Student: The target is a dinitrogenase iron-molybdenum cofactor biosynthesis domain-containing protein from Archaeoglobales.

Target sequence: MRIAATTLKGGIDDIVTPQFGRTATFTIVDYDGGVKNVEVVENRAASQSSGAGIAAAQMLVDKKVEVLLTGHVGPKAMNVLRAAGIRAFVAEGLRVRDAVEKLLKGELEEITAPSSGMGKGMGRGMGGGRGRGMGGGMGGGRWR

Starting nanobody: EVQLVESGGGLVQAGGSLRLSCVASGIIIERNNVAWYRQPPGNERDWVATILGGHPNYADSVKGRFTVSRDNAKNTLYLQMNSLEPEDTATYYCWDQRNKIWGQGTLVTVSS

Modelled complex:
């Protein structure tokens, strides 16, 4: 399974950033019974005056990403991701390593509708009252 | 109304096998994140296995012994448990993350 996370410097120990289209990097994780590969890709779309979300979404499609870990996705980007069958999950503030673990446990909230988290004010927080998947009592399995 | 109903638990000797079923109503298992968890006596619930995007994933403690599968036509999640050990003794649950719903659970007891 190919998983992309929005990151700053990138890497499996970096933090998932809240904004999809203007993230600095994507950390792409190949997962098959464990982490098999980690690739950090610069998001060239981040500096575009417009259409950054659509361009970033198309890049994930071209990279054959199946799952996106981020905070917020704009409506146009969401349309591209949905059309390509890319499922998106709320993971902002988690280390990429921890977000992948929670994803596989079904502990992350799926992003099924676009949001307007453009970095203004309080965005969606990790571990808010949104779901049991953020609670400590649900987990027991571990990765590798 | 969303319901998850587990079945197939029972008493089995170590080295034996069981197949658990989780039948869903009110949701589409393929579209939801439905996972297997287990709760050993006196312990917290532990993640066991999930199918996400057609990819099965397992806790390290069950890799190679358990197989998770899905029948979309029957809206059913399965857990094939082989080479059972006493430490696999637990109540096994389905969990639907989207609706925050647990099934009632099915008890598996593995005797030595």
């Amino acid at each position: 399974m190919r998983i992309a996370a929005t990151t700053l410097k990138g890497g499996i120990d970096d933090i998932v950033t809240p904004q999809f289209g203007r993230t600095a990097t994507f950390t792409i994780v190949d997962y098959d019974g464990g982490v098999k590969n980690v690739e950090v890709v610069e998001n060239r779309a981040a500096s575009q005056s417009s259409g950054a979300g659509i361009a970033a979404a198309q890049m994930l499609v071209d990279k054959k990403v199946e799952v996106l870990l981020t905070g917020h996705v704009g409506p146009k980007a969401m349309n591209v991701l949905r059309a390509a069958g890319i499922r998106a999950f709320v993971a902002e503030g988690l280390r990429v390593r921890d977000a992948v673990e929670k994803l596989l446990k079904g502990e992350l909230e799926e992003i099924t509708a676009p949001s307007s988290g453009m970095g203004k004010g309080m965005g969606r927080g990790m571990g808010g009252g949104r779901g049991r998947g953020m609670g400590g009592g649900m987990g027991g399995g571990r990765w590798r | 109304e969303v319901q998850l109903v587990e079945s197939g638990g029972g008493l089995v000797q170590a080295g034996g096998s069981l197949r658990l079923s989780c039948v869903a109503s009110g949701i589409i298992i393929e579209r939801n994140n439905v996972a297997w968890y287990r709760q050993p006596p006196g312990n917290e619930r532990d993640w066991v296995a999930t199918i996400l995007g057609g990819h099965p994933n397992y806790a390290d403690s069950v890799k190679g012994r358990f197989t998770v599968s899905r029948d979309n036509a029957k809206n059913t999640l399965y857990l094939q448990m082989n080479s059972l050990e006493p430490e696999d003794t637990a109540t096994y649950y389905c969990w639907d993350q989207r609706n925050k719903i647990w099934g009632q659970g099915t008890l598996v007891t593995v005797s030595s």

Tutor: All structures and outcomes here come from comparing computed predictions of the interface, and none is measured.

Student: Numbering straight along each chain, what does His55Gln do in the nanobody's CDR2?

Tutor: It ranks far worse. His55 rests against target Met1 and hydrogen-bonds to target Glu66, whereas the variant has no reliable pose. Glutamine can also donate hydrogen bonds, so the flat ring may be what matters.

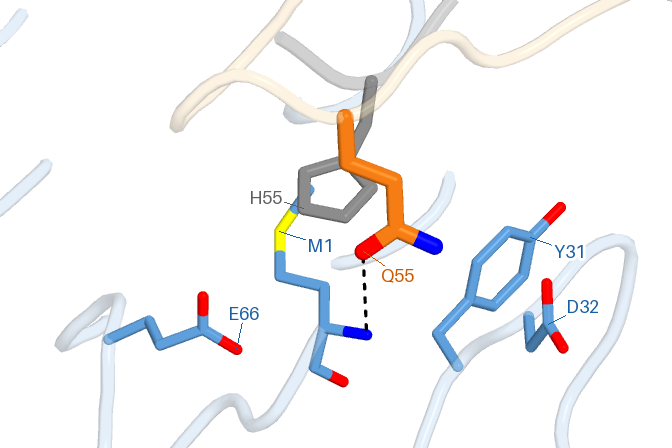
His55Gln near target Met1 and Glu66, with the old side chain gray, the new one orange and target residues blue. In every panel, a dashed line is a polar contact in that particular model; the text follows the consensus of the predictions, so the two can differ.

Student: What about Thr50Ile + Leu52Tyr + Asn57Ser + Arg98Tyr?

Tutor: This also ranks far worse, with no dependable placement. In the baseline, Thr50 hydrogen-bonds to the backbone of target Leu104, Leu52 and Asn57 touch neighboring hydrophobic side chains, and Arg98 forms a salt bridge with target Glu110. Any of these swaps could be responsible.

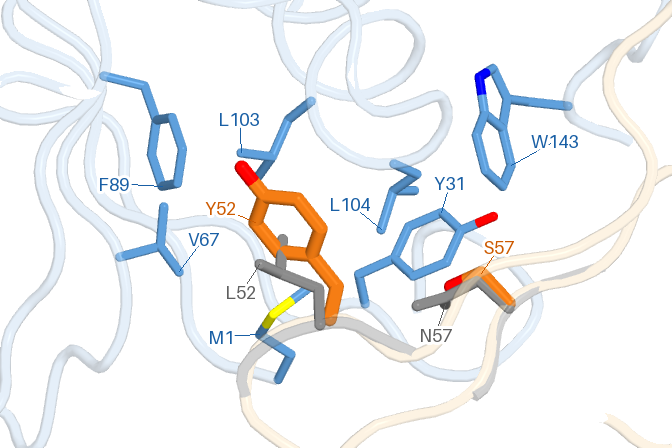
Leu52Tyr and Asn57Ser overlaid on the baseline pose, near target Met1, Leu103 and Leu104.

Student: And Leu52Tyr alone?

Tutor: It ranks far worse by itself, and the pose becomes uncertain. Leu52 nestles against target Met1 and Leu103, where a large ring with a polar tip probably fits poorly.

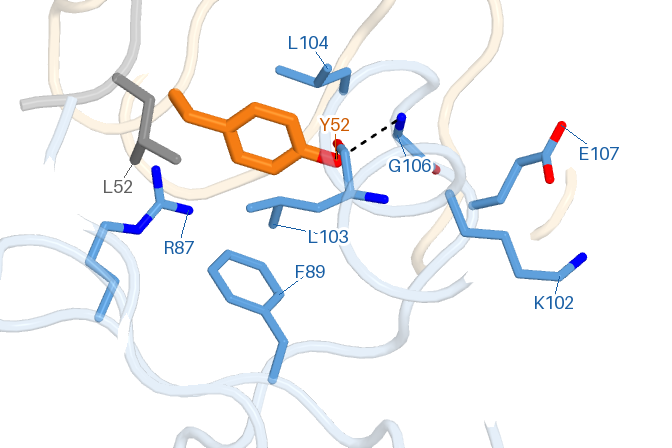
Leu52Tyr near target Phe89, Leu103 and Leu104.

Student: How does Glu30Gly + Leu52Met + Gln97Glu + Lys100Arg fare?

Tutor: Far worse than the baseline, without a convincing pose. Glu30 and Lys100 only graze the target, while Leu52 makes hydrophobic contacts and Gln97, in CDR3, lies along the target's loop from Gly106 to Glu109. The cause can't be isolated.

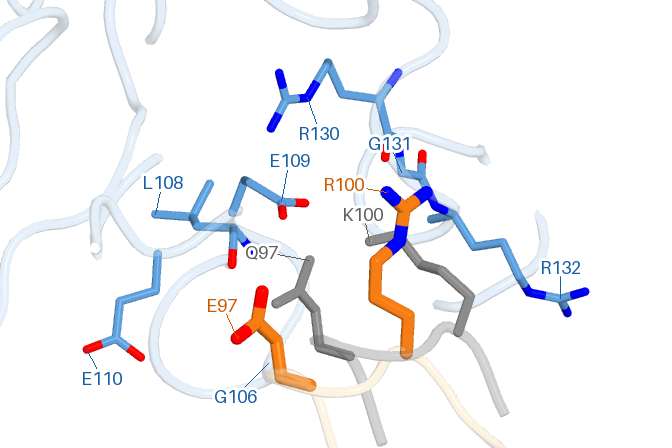
Gln97Glu and Lys100Arg overlaid on the baseline pose, near target Glu109, Glu110 and Arg130.

Student: What happens with His55Asn + Ala59Gly + Arg98Tyr?

Tutor: The variant ranks far worse and cannot be placed reliably. Ala59 has no lasting target contact, but the other swaps remove the histidine beside target Glu66 and the positive charge paired with target Glu110. Either loss could matter.

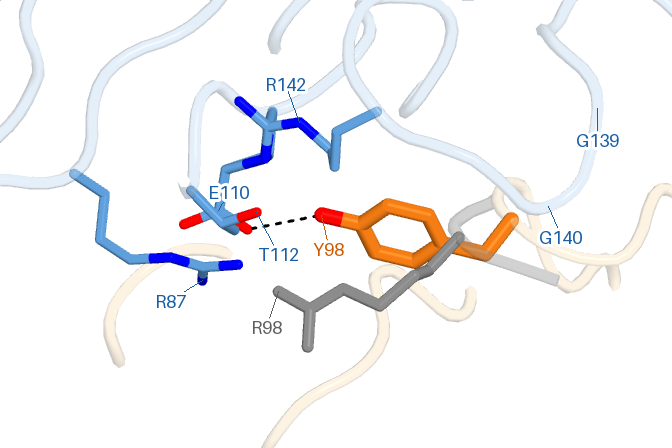
Arg98Tyr near target Arg87, Glu110 and Thr112.

Student: Arg31Leu + Ala35Asn + Lys100Glu?

Tutor: Again it ranks far worse, with no trustworthy pose. Arg31, in CDR1, hydrogen-bonds to target Arg87 through its backbone, which leucine could do too. Ala35 and Lys100 merely brush the target, so the contacts don't explain this result.

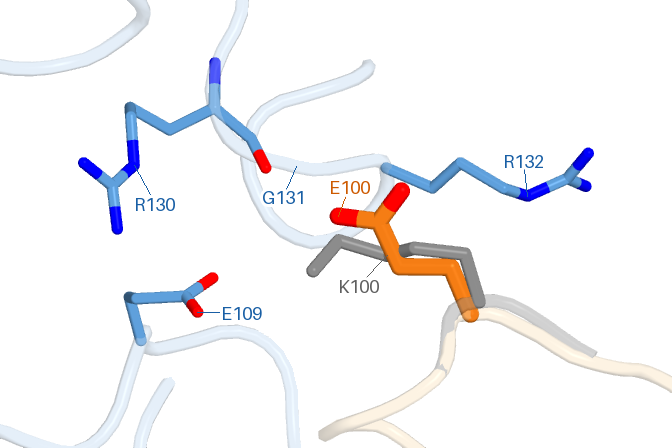
Lys100Glu overlaid on the baseline pose, near target Glu109 and Arg130.

Student: What does Asn57Phe do?

Tutor: It ranks better and becomes the baseline. Asn57 touches target Leu104, while phenylalanine also reaches target Met1 and Tyr31. A broad nonpolar ring likely covers this hydrophobic patch more fully than a small amide can.

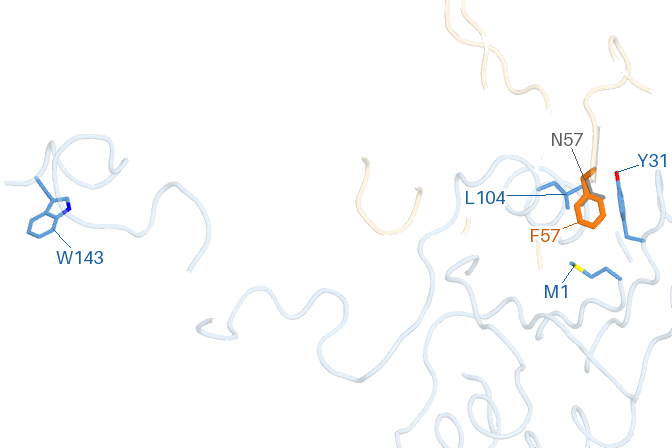
Asn57Phe near target Met1, Tyr31 and Leu104.

Student: And Thr50Asn, also in CDR2?

Tutor: That ranks far worse. Asparagine keeps the hydrogen bond to target Leu104's backbone, but the pose shifts, with nanobody Gln97 now touching target Glu107. The bond alone is apparently not enough, and threonine's compact, branched shape may seat the nanobody better.

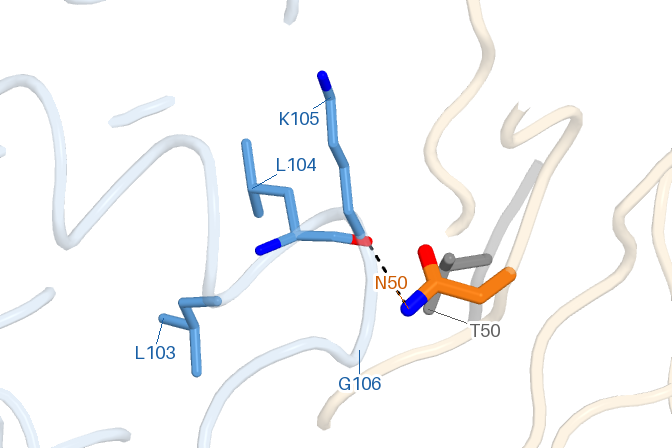
Thr50Asn near target Leu103, Leu104 and Lys105.

Student: How about Asn32Ser + Phe57Leu + Gln97Leu?

Tutor: The ranking is far worse, and no clear pose emerges. Asn32 hardly meets the target, but the variant gives up the ring at 57 and the amide of Gln97, a residue that hydrogen-bonds to target Leu108's backbone. Their effects can't be separated.

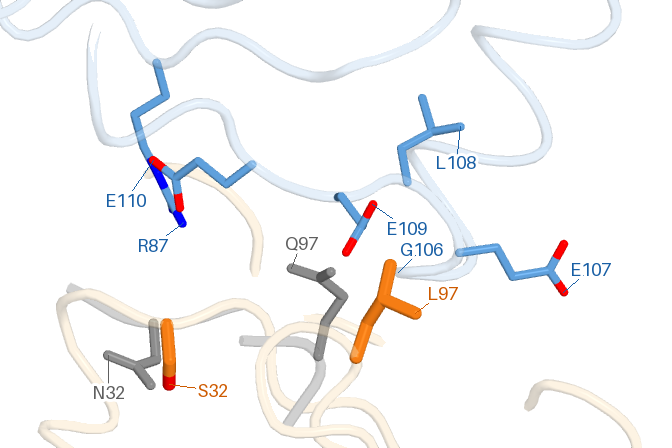
Gln97Leu and Asn32Ser near target Arg87, Leu108 and Glu109.

Student: What does Phe57Val give?

Tutor: A variant that ranks far worse. Valine still touches target Tyr31 and Leu104 but misses Met1, and nanobody Trp47 loses its hydrogen bond to the Leu104 backbone. This position seems to need reach as well as hydrophobicity.

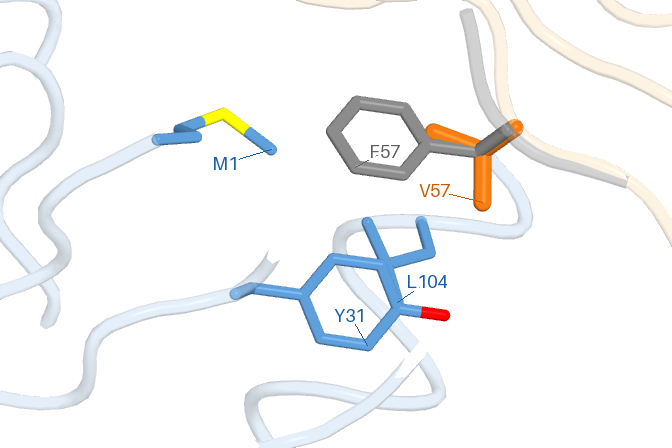
Phe57Val near target Met1, Tyr31 and Leu104.

Student: And Asn32His, in CDR1?

Tutor: It ranks about the same, so the baseline stays. Asn32 skims target Arg87, whereas His32 hydrogen-bonds to it through the backbone, and nanobody Gln97 gains a bond to target Glu110's backbone. Extra hydrogen bonds in a model need not improve its standing.

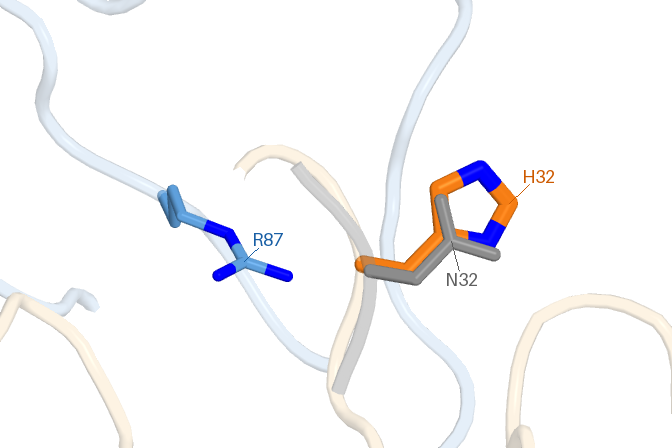
Asn32His beside target Arg87.

Student: What about Leu52Thr + Phe57Thr + Gln97Arg + Arg98Pro?

Tutor: Together they rank far worse, leaving the pose unresolved. The threonines shrink the side chains covering the target's hydrophobic patch, while proline removes the salt bridge to target Glu110 and constrains CDR3. Each is a plausible cause.

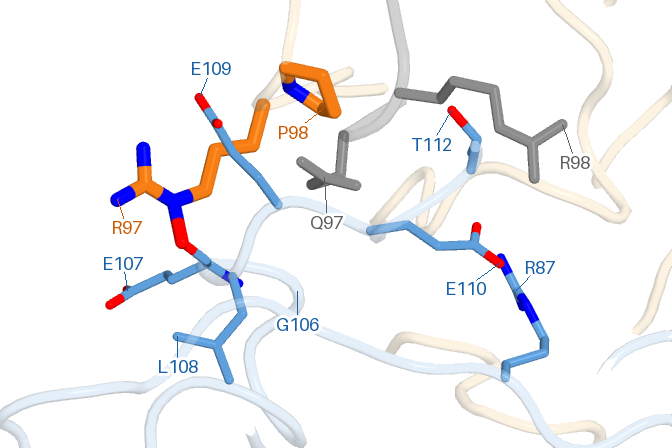
Gln97Arg and Arg98Pro near target Arg87, Leu108 and Glu110.

Student: How does Asn32His + Asn33Val + Lys100Arg compare?

Tutor: It ranks better, and all three swaps carry forward. The pose shifts, and Val33 packs against target Phe89, where Asn33 only skirted nearby residues. Arg100 lies against target Met126, whereas Lys100 had no stable partner. His32 just grazes target Arg87 and makes no difference alone, so the new nonpolar contacts are the likelier explanation, though neither is tested separately.

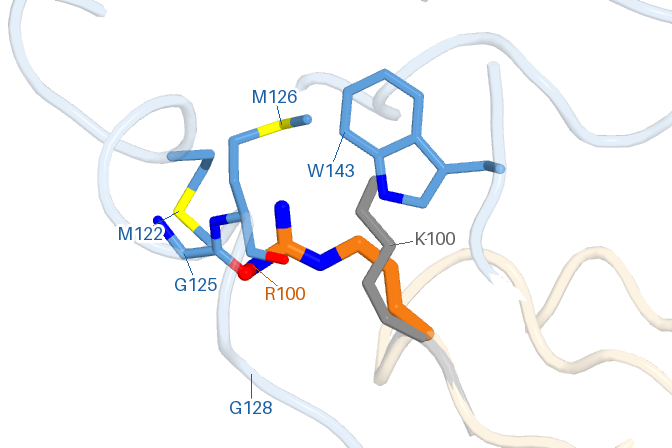
Lys100Arg near target Met122 and Met126, with the old binder overlaid on the new pose.

Student: And Arg31Met + Leu52Ile + Arg100His + Ile101Leu?

Tutor: The ranking is essentially level, and the baseline stands. Ile52 preserves leucine's contacts with target Met1 and Leu103. In a shifted pose, His100 trades target Met126 for a hydrogen bond to target Glu109, which nanobody Gln97 now bonds to as well. Met31 loses the bond to target Arg87, and Leu101 loses contact with target Arg130. Gains and losses may cancel.

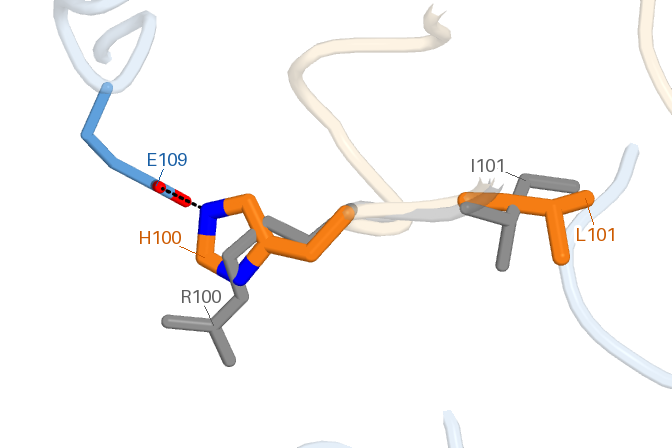
Arg100His and Ile101Leu near target Glu109, with the old binder overlaid on the new pose.

Student: What does Leu52Lys + Phe57Pro + Arg98Thr do?

Tutor: It ranks far worse and has no credible pose. Lysine brings a charge to the spot facing target Met1 and Leu103, proline replaces the aromatic ring, and threonine cannot form a salt bridge with target Glu110. All look unfavorable, but none is isolated.

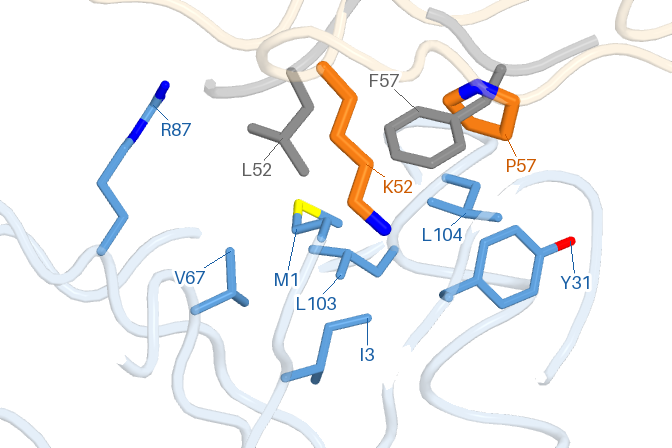
Leu52Lys and Phe57Pro overlaid on the baseline pose, near target Met1, Tyr31 and Leu104.

Student: And Glu30Gly + Arg31Asp + Pro56Thr + Gln97Glu?

Tutor: This ranks better and becomes the baseline. Gly30 and Thr56 make no persistent target contact. Asp31 keeps the backbone bond to target Arg87 and may suit its positive charge. Glu97 still lies on target Leu108 and Glu109, but its hydrogen bond moves from the backbone of Leu108 to that of Glu110, despite the nearby like charge.

As the pose shifts, nanobody Leu52 exchanges target Met1 for Phe89, and Arg98 reaches target Thr112. Trp47 loses its bond to target Leu104, and His55 stops packing against target Glu66. No single swap earns the credit. Glu30Gly and Gln97Glu also appear in a variant that ranks far worse, so context matters.

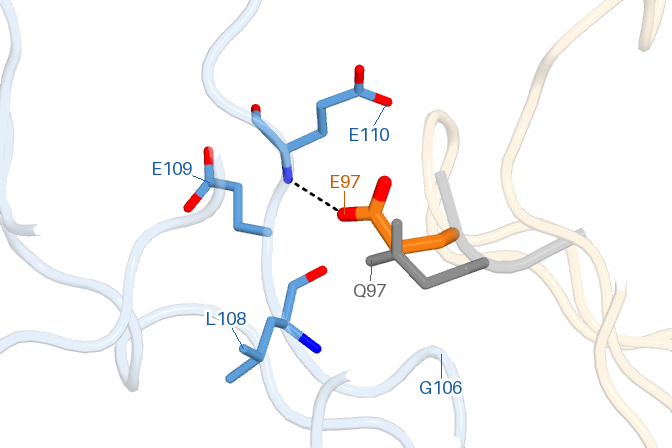
Gln97Glu near target Leu108, Glu109 and Glu110.

Student: Which design is best overall?

Tutor: That last one, which ranks far better than the start and has a confidently predicted interface. It carries Glu30Gly + Arg31Asp + Asn32His + Asn33Val + Pro56Thr + Asn57Phe + Gln97Glu + Lys100Arg.

Final nanobody: EVQLVESGGGLVQAGGSLRLSCVASGIIIGDHVVAWYRQPPGNERDWVATILGGHTFYADSVKGRFTVSRDNAKNTLYLQMNSLEPEDTATYYCWDERNRIWGQGTLVTVSS

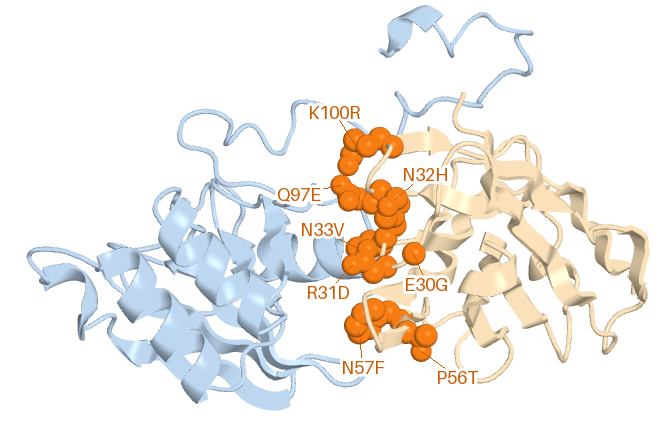
The final complex, with the target pale blue, the binder pale orange and side chains that differ from the start as orange spheres.

Student: So what does this target want from a binder?

Tutor: The predictions favor hydrophobic cover for target Met1, Tyr31, Phe89, Leu103 and Leu104. That means a broad ring like phenylalanine at nanobody position 57, leucine or perhaps isoleucine at 52, and probably valine at 33, with framework Trp47 alongside.

They also favor keeping His55 for target Glu66 and Thr50 for the Leu104 backbone, while nanobody Tyr37 and Trp95 bond to the backbones of target Lys105 and Gly106. Arg98 pairs with target Glu110, though it is never swapped alone. Support for Asp31, Glu97 and Arg100, which ends up against target Arg124, likewise comes only from combinations.

The swaps to avoid, by these predictions, are tyrosine at 52, a short side chain like valine at 57, glutamine at 55 and asparagine at 50.